Biochemist: The site on this DUF433 domain-containing protein from Cyanophyceae mixes exposed aromatic and aliphatic side chains with amides and charges of both signs. How does an antibody Fv cover the greasy parts while satisfying the polar ones?

The target sequence is: MTTVPNERTAIIRTERGLTIAGTRITIYDIMDYVTAQYPPKFIRGLFDLTEAQINAALAYIEANRADVEAEYQMVLKEAEELRL

The starting Fv is: VH: EVQLQESGPSLVKPSQTLSLTCSVTGDSIKKYGWSWIRKFPGNKLEYMGYIFPDGITIYHPSLKSRISITRDTSKNQYYLQLNSVTTEDTATYYCARYYVGYWGQGTSVTVSS VL: DIVLTQSPATLSVTPGDSVSLSCRASQSVSYYTHWYQQKSHESPRLLIKYASRSVSGIPSRFSGSGSGTDFTLSINSVETEDFGMYFCQQSYDDYSTFGGGTKLEIK

The two are predicted to dock like this:
Amino acid sequence: MTTVPNERTAIIRTERGLTIAGTRITIYDIMDYVTAQYPPKFIRGLFDLTEAQINAALAYIEANRADVEAEYQMVLKEAEELRL
Amino acid sequence: EVQLQESGPSLVKPSQTLSLTCSVTGDSIKKYGWSWIRKFPGNKLEYMGYIFPDGITIYHPSLKSRISITRDTSKNQYYLQLNSVTTEDTATYYCARYYVGYWGQGTSVTVSS
Amino acid sequence: DIVLTQSPATLSVTPGDSVSLSCRASQSVSYYTHWYQQKSHESPRLLIKYASRSVSGIPSRFSGSGSGTDFTLSINSVETEDFGMYFCQQSYDDYSTFGGGTKLEIK
Repeated sequence: MTTVPNERTAIIRTERGLTIAGTRITIYDIMDYVTAQYPPKFIRGLFDLTEAQINAALAYIEANRADVEAEYQMVLKEAEELRL
Repeated sequence: EVQLQESGPSLVKPSQTLSLTCSVTGDSIKKYGWSWIRKFPGNKLEYMGYIFPDGITIYHPSLKSRISITRDTSKNQYYLQLNSVTTEDTATYYCARYYVGYWGQGTSVTVSS
Repeated sequence: DIVLTQSPATLSVTPGDSVSLSCRASQSVSYYTHWYQQKSHESPRLLIKYASRSVSGIPSRFSGSGSGTDFTLSINSVETEDFGMYFCQQSYDDYSTFGGGTKLEIK
């Protein structure tokens, strides 16, 4: 039987950065859609997330907005540099 | 500066199709999501639907059988079609960028015989 | 549909009063609630986004709070230009909804 992690462990740091526990989906993947103002329920469906997972990700983003935004901008910059 | 302007008929007969255009200046429509919203007499606002940057649409369930939102990125315009209108569709219609953001000026539409 | 219930329907105040407008969602919308002002013959004007975030060009007397199902728009020291309709909107669900509005009028 598998239990769902509580909210304090729902978002973890991996070598890819802030990650939704139990998935390969990063907070930065979510930020692509948050910044474009997609509805959370649509984002949930896009990434095949549970309601608890998308709500935990959004809560983490809002509680840590400045740090998440800064990391997100670094991820975007690194991705752009790799295309060059 | 992003600007949105609604255009179309101000009077439509019952059972016909209401067709509206939103013309966008100041930015490319393919980069953003776009919505149609209407305000009924009595100040009730209704969100009608949204077209995402990738072209996928989501409509209010009560309208799903008769609404279509489309866009033409070459003209920087997006459109509302509402089929089989009744007098209950009389409202001011607004286009808007995103779910939250810039609204057009609004266009008044009356459905009457 | 996620139903947003705004209260009161009408709020009569004197300029200088401080007021709070309520928006309650039928189910959680996280922080995805926004507040608009609409004066006669104008388009809605965004006042507060994502429950509590300020909007450029909006006077600081407007503030928002809440999360989940209960949200509040606060106006500190109402001015004469503030009279009009106030709407809340949720953008959590695939199709957004609006509250029924609160009319702010001079006493």

Structural biologist: Every structure and binding effect we discuss is computed, not measured. Numbering runs sequentially along each chain, without an antibody scheme. The heavy chain covers the target's Q37, Y38 and P39 loop and nearby F42. The light chain meets P40, K41 and a helix bearing N55, L58 and E62.

Biochemist: Starting from that as the working design, what about heavy-chain Y99R? The tyrosine rests against target P39.

Structural biologist: Predicted binding is much weaker. Arginine still meets P39 and adds a backbone hydrogen bond to Q37, but light-chain Y92 loses its backbone bond with target K41. The swap may disturb the fit beyond its own position.

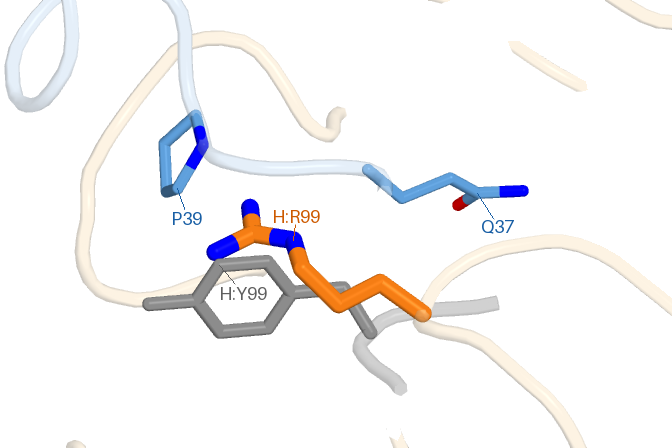
Heavy-chain Y99R beside target Q37 and P39, with the old side chain gray, the new one orange and target residues blue. Throughout, dashed lines are the polar contacts of just the one model drawn; some don't hold up in repeat predictions, and the text doesn't count them.

Biochemist: Take heavy-chain P53A and I58Y with light-chain Y31N and D94E. The old residues touch target Y38, F42, E62 and K41, respectively, and D94 also hydrogen-bonds to the F42 backbone.

Structural biologist: That mutant ranks lower. Heavy-chain A53 and Y58 find no lasting contact, while light-chain N31 and E94 only graze the target. The lost packing probably matters, but no single swap can be blamed.

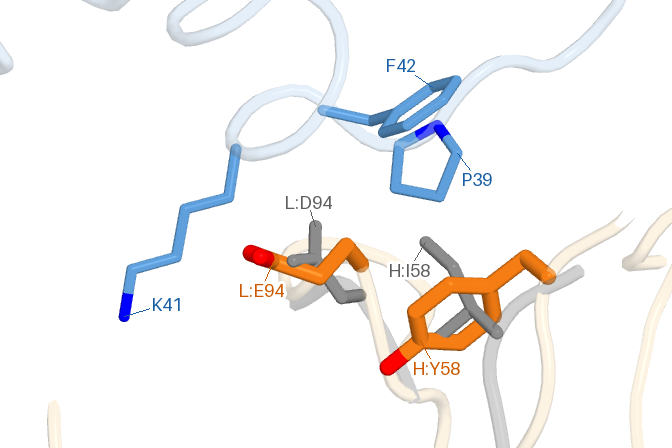
Light-chain D94E and heavy-chain I58Y with target P39, K41 and F42.

Biochemist: And heavy-chain F52L with I58F? F52 lies against target Y38, P39 and F42, and I58 against F42.

Structural biologist: The pair is predicted to be beneficial and enters the working design. F58 now covers Y38, P39 and F42, while L52 meets Q37 and Y38. Heavy-chain G33 gains a backbone hydrogen bond to Q37. Relocating the ring plausibly suits this hydrophobic patch, though the swaps share the credit.

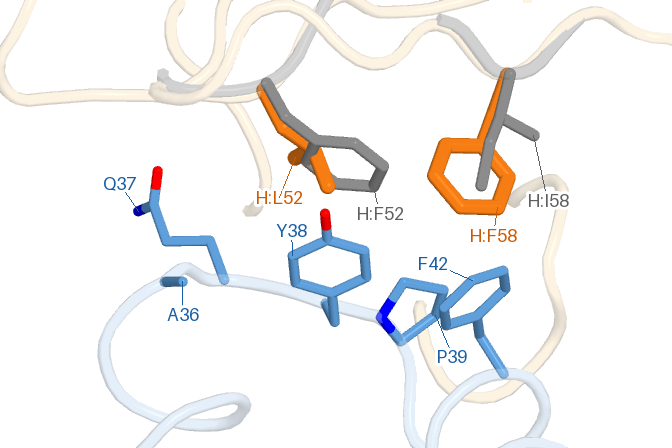
Heavy-chain F52L and I58F, the old binder overlaid on the new pose, with target Q37, Y38, P39 and F42.

Biochemist: Light-chain S30 only brushes target N55 and L58. What does S30V do?

Structural biologist: It is predicted to bind better, so the valine stays. It packs against N55, and its branched side chain probably fills space beside the helix that serine leaves open.

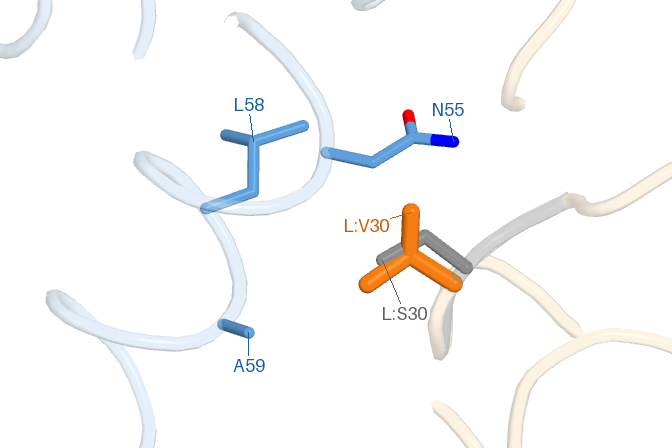
Light-chain S30V with target N55, L58 and A59.

Biochemist: Consider light-chain Y31I and D93N. Y31 now lies on target L58 and E62 and hydrogen-bonds to the L58 backbone. D93 forms a salt bridge with K41.

Structural biologist: This mutant is far inferior by the score. Both replacements scarcely reach the target. Light-chain R53 also loses its salt bridge to E62, and Y92 its hydrogen bond to N55. Removing a hydroxyl and a charge together seems to loosen the light chain's hold.

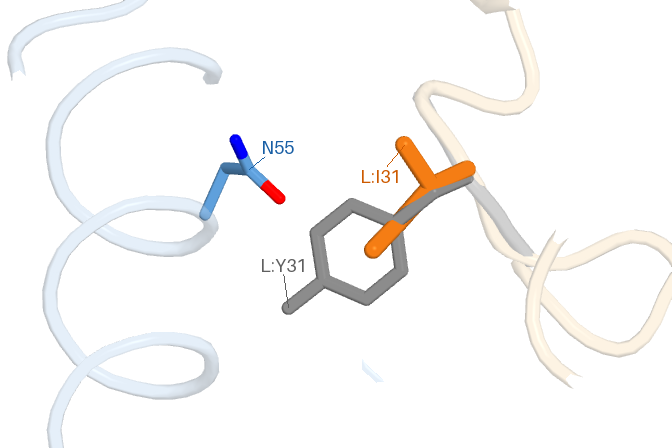
Light-chain Y31I, the old binder overlaid on the new pose, with target N55.

Biochemist: How about heavy-chain I56L, where isoleucine sits against target F42?

Structural biologist: It is predicted to be neutral, and I56 stays. Leucine touches Y38 as well as F42, so either aliphatic shape seems adequate.

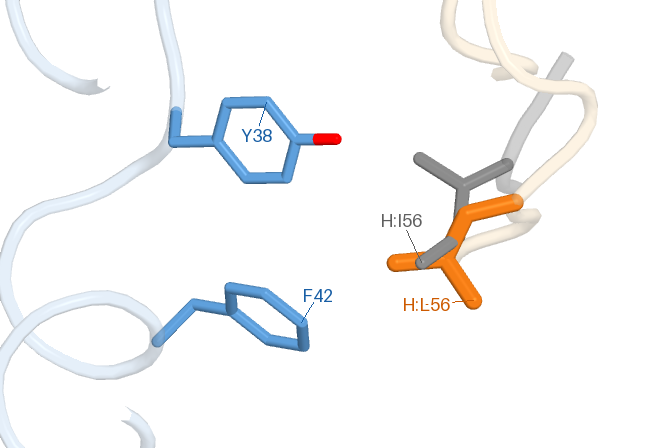
Heavy-chain I56L with target Y38 and F42.

Biochemist: What happens with light-chain Y31G alone, at the tyrosine that meets target L58 and E62?

Structural biologist: The swap is predicted to be strongly deleterious. Glycine makes no lasting contact, and the bridge from light-chain R53 to E62 disappears. The tyrosine likely supplies both packing and a hydrogen bond while steadying that ion pair, though glycine may also loosen the loop.

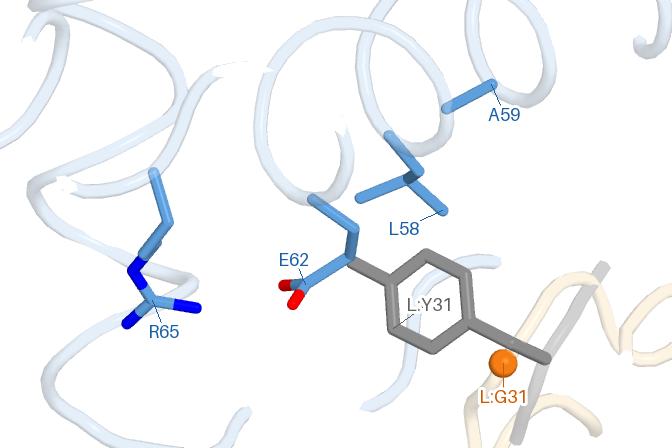
Light-chain Y31G with target L58, A59, E62 and R65.

Biochemist: Now take heavy-chain P53A and Y98L with light-chain T33L and D94T. P53 grazes target A36, and Y98 grazes Q37 and P39. T33 has no contact, and D94 hydrogen-bonds to the F42 backbone.

Structural biologist: The mutant ranks higher, and all four swaps join the working design. Heavy-chain L98 packs against Q37 and makes a backbone hydrogen bond to it. Light-chain T94 nestles against P39, K41 and F42. A53 and L33 stay clear of the target. Closer packing is a plausible cause, but no swap is isolated.

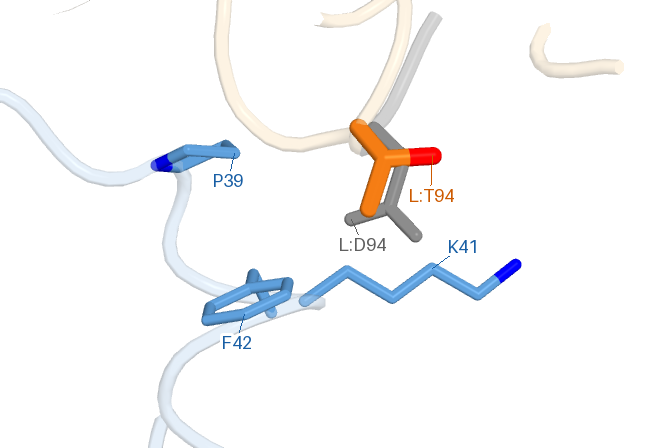
Light-chain D94T with target P39, K41 and F42.

Biochemist: Heavy-chain K31 has no stable contact with the target. Does K31S matter?

Structural biologist: Predicted binding is essentially unchanged, and K31 remains. Serine makes no contact either, as expected for a position outside the interface.

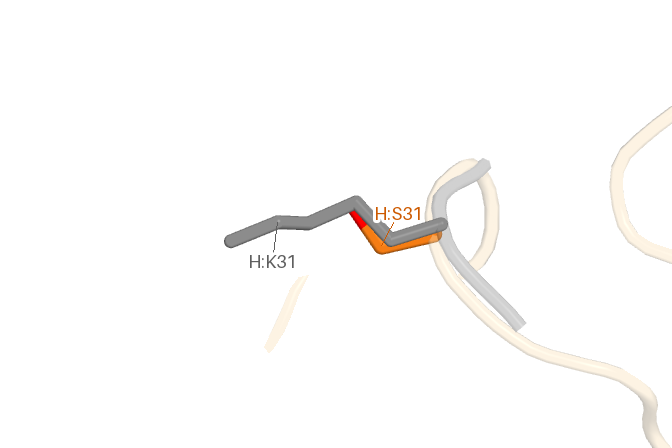
Heavy-chain K31S, with no target residue near enough to draw.

Biochemist: What about heavy-chain Y32I and L52I with light-chain Y92D and D93F? Y32 brushes target Q37, and L52 meets Q37 and Y38. Y92 packs against P40 and N55, hydrogen-bonds to N55 and pairs backbones with K41. D93 bridges to K41.

Structural biologist: It is predicted to bind much worse. Both isoleucines pack against Q37. D92 keeps the backbone bond and gains a salt bridge to target R44, but gives up P40 and N55. F93 merely leans on K41, and light-chain Y31 lets go of L58. The new ion pair apparently cannot repay those losses.

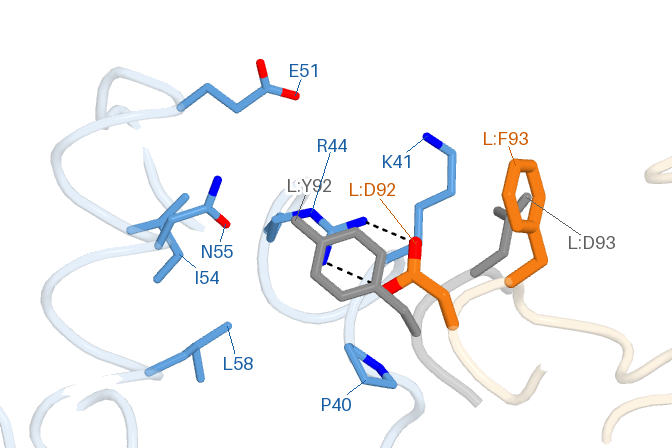
Light-chain Y92D and D93F with target P40, K41, R44 and N55.

Biochemist: And light-chain S96L, where serine makes no lasting target contact?

Structural biologist: Predicted binding is weaker. Leucine does not reach the target either, yet heavy-chain I56 loses F42 and L98 loses its packing on Q37. Direct contacts don't explain this; the added bulk may shift neighbouring loops.

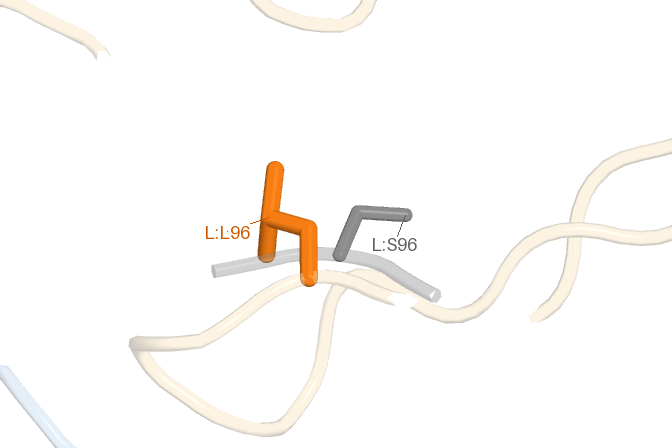
Light-chain S96L, with no target residue near enough to draw.

Biochemist: Consider heavy-chain G33T with light-chain Y32L, S91R and D93E. G33 bonds to target Q37 through its backbone, Y32 packs against P40 and L58, S91 skims P39 and P40, and D93 pairs with K41.

Structural biologist: That mutant ranks far lower. The prediction settles on no reliable binding arrangement, so I cannot describe new contacts or single out a cause.

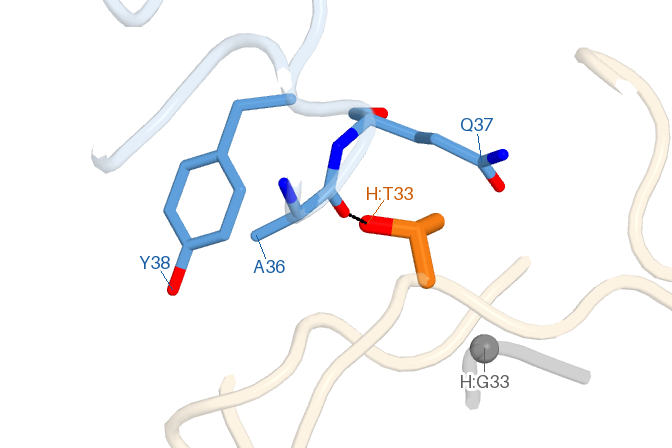
Heavy-chain G33T with target A36, Q37 and Y38.

Biochemist: What of heavy-chain G33S, Y50S and L52T with light-chain R53K? G33 and L52 meet target Q37, L52 also meets Y38, and Y50 grazes P39. R53 bridges to E62 but sits near the like-charged R65.

Structural biologist: The combination is predicted to be neutral and is not kept. S33 and S50 make no stable contact, T52 still touches Y38, and K53 preserves the E62 bridge. This suggests latitude at these positions, although opposing effects could cancel.

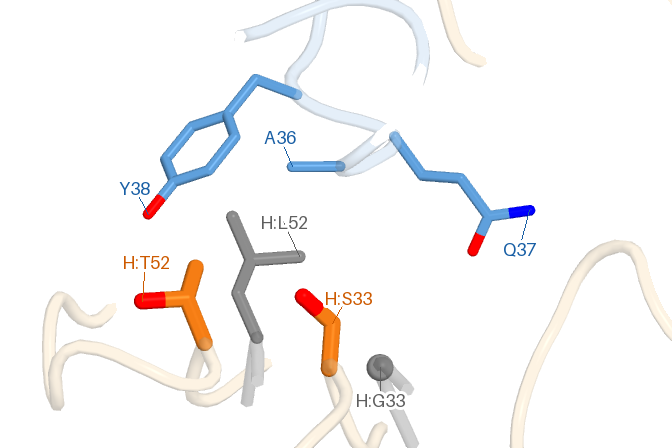
Heavy-chain L52T and G33S with target A36, Q37 and Y38.

Biochemist: Take light-chain Y31N, Y32A, Y92F and D93Y. Between them, the tyrosines cover target P40, N55, L58 and E62, and D93 pairs with K41.

Structural biologist: Together they are predicted to be strongly deleterious. N31 and A32 lose contact, F92 keeps only P40, and Y93 touches K41 without a salt bridge. Stripping so much packing and polar bonding from one face is the likely reason.

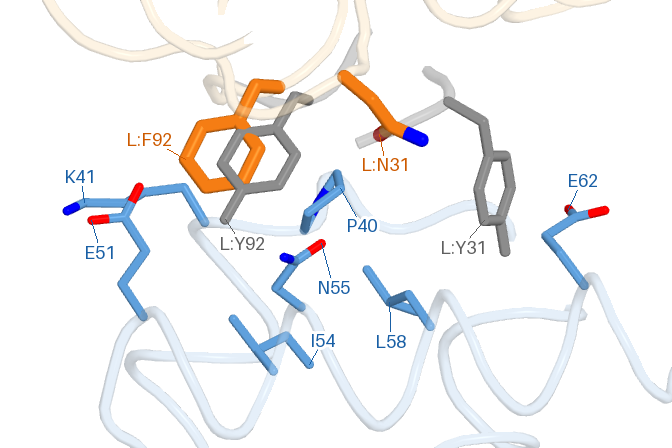
Light-chain Y92F and Y31N with target P40, K41, N55, L58 and E62.

Biochemist: How do heavy-chain G33P and Y99D fare? G33 has its backbone bond to target Q37, and Y99 by now has no lasting contact.

Structural biologist: The mutant ranks about level, leaving the working design as it is. P33 and D99 both pack against Q37, and D99 hydrogen-bonds to it. Heavy-chain L52 and L98 lose their packing there, so this looks like an even trade.

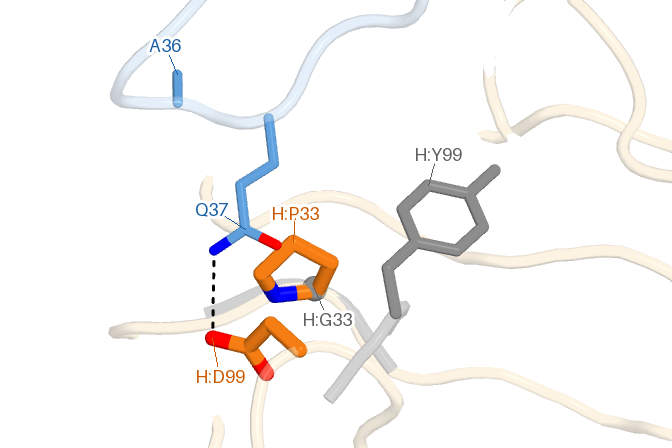
Heavy-chain G33P and Y99D with target A36 and Q37.

Biochemist: And heavy-chain G33S and F58L with light-chain R53K and Y92M? G33 bonds to target Q37, F58 covers Y38, P39 and F42, R53 bridges to E62, and Y92 holds P40, K41 and N55.

Structural biologist: Predicted binding is far weaker. The pose shifts, and S33 hydrogen-bonds to the target's A36 backbone. Heavy-chain L58 retains only F42, K53 loses the bridge, and M92 keeps just the backbone bond with K41. Since G33S and R53K appear in a neutral mutant, losing the rings is the likelier cause.

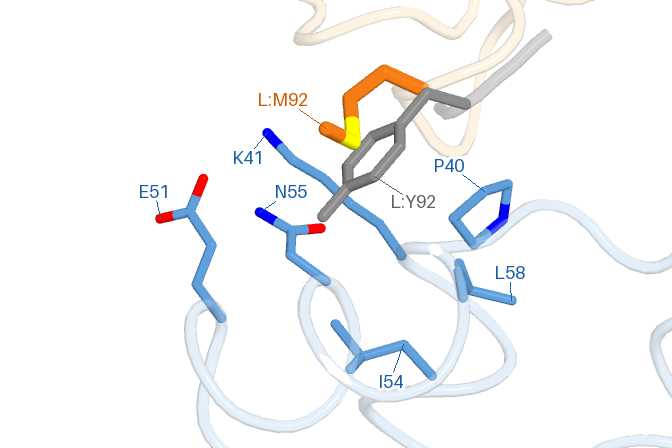
Light-chain Y92M with target P40, K41, N55 and L58.

Biochemist: Which design comes out best overall?

Structural biologist: The one carrying heavy-chain F52L, P53A, I58F and Y98L with light-chain S30V, T33L and D94T. It ranks far above the start, and its interface is predicted with confidence.

Its sequence is: VH: EVQLQESGPSLVKPSQTLSLTCSVTGDSIKKYGWSWIRKFPGNKLEYMGYILADGITFYHPSLKSRISITRDTSKNQYYLQLNSVTTEDTATYYCARLYVGYWGQGTSVTVSS VL: DIVLTQSPATLSVTPGDSVSLSCRASQSVVYYLHWYQQKSHESPRLLIKYASRSVSGIPSRFSGSGSGTDFTLSINSVETEDFGMYFCQQSYDTYSTFGGGTKLEIK

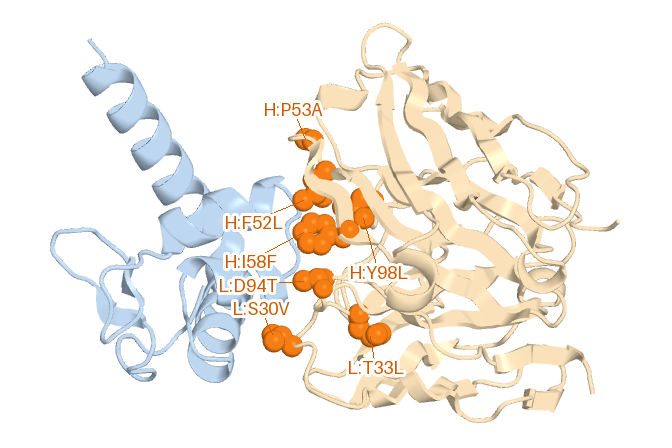
The final complex, with the target pale blue, the binder pale orange and side chains differing from the start as orange spheres.

Biochemist: So what does this target want from a binder?

Structural biologist: On the heavy chain, the predictions favor phenylalanine at 58 over target Y38, P39 and F42, flanked by aliphatic residues at 52 and 56. Heavy-chain G33 and L98 offer backbone hydrogen bonds to Q37, though the contacts there seem exchangeable.

On the light chain, they favor valine at 30 against N55, threonine at 94 against P39, K41 and F42, and tyrosines at 31, 32 and 92 across P40 and the helix. They also favor complementary charges, with light-chain D93 facing K41 and R53 facing E62. Among the tyrosines, Y31 has the clearest support, since the others change only in groups.

The predictions argue against giving up those tyrosines or D93, against arginine at heavy-chain 99, and against leucine's bulk at light-chain 96, even though that position never touches the target.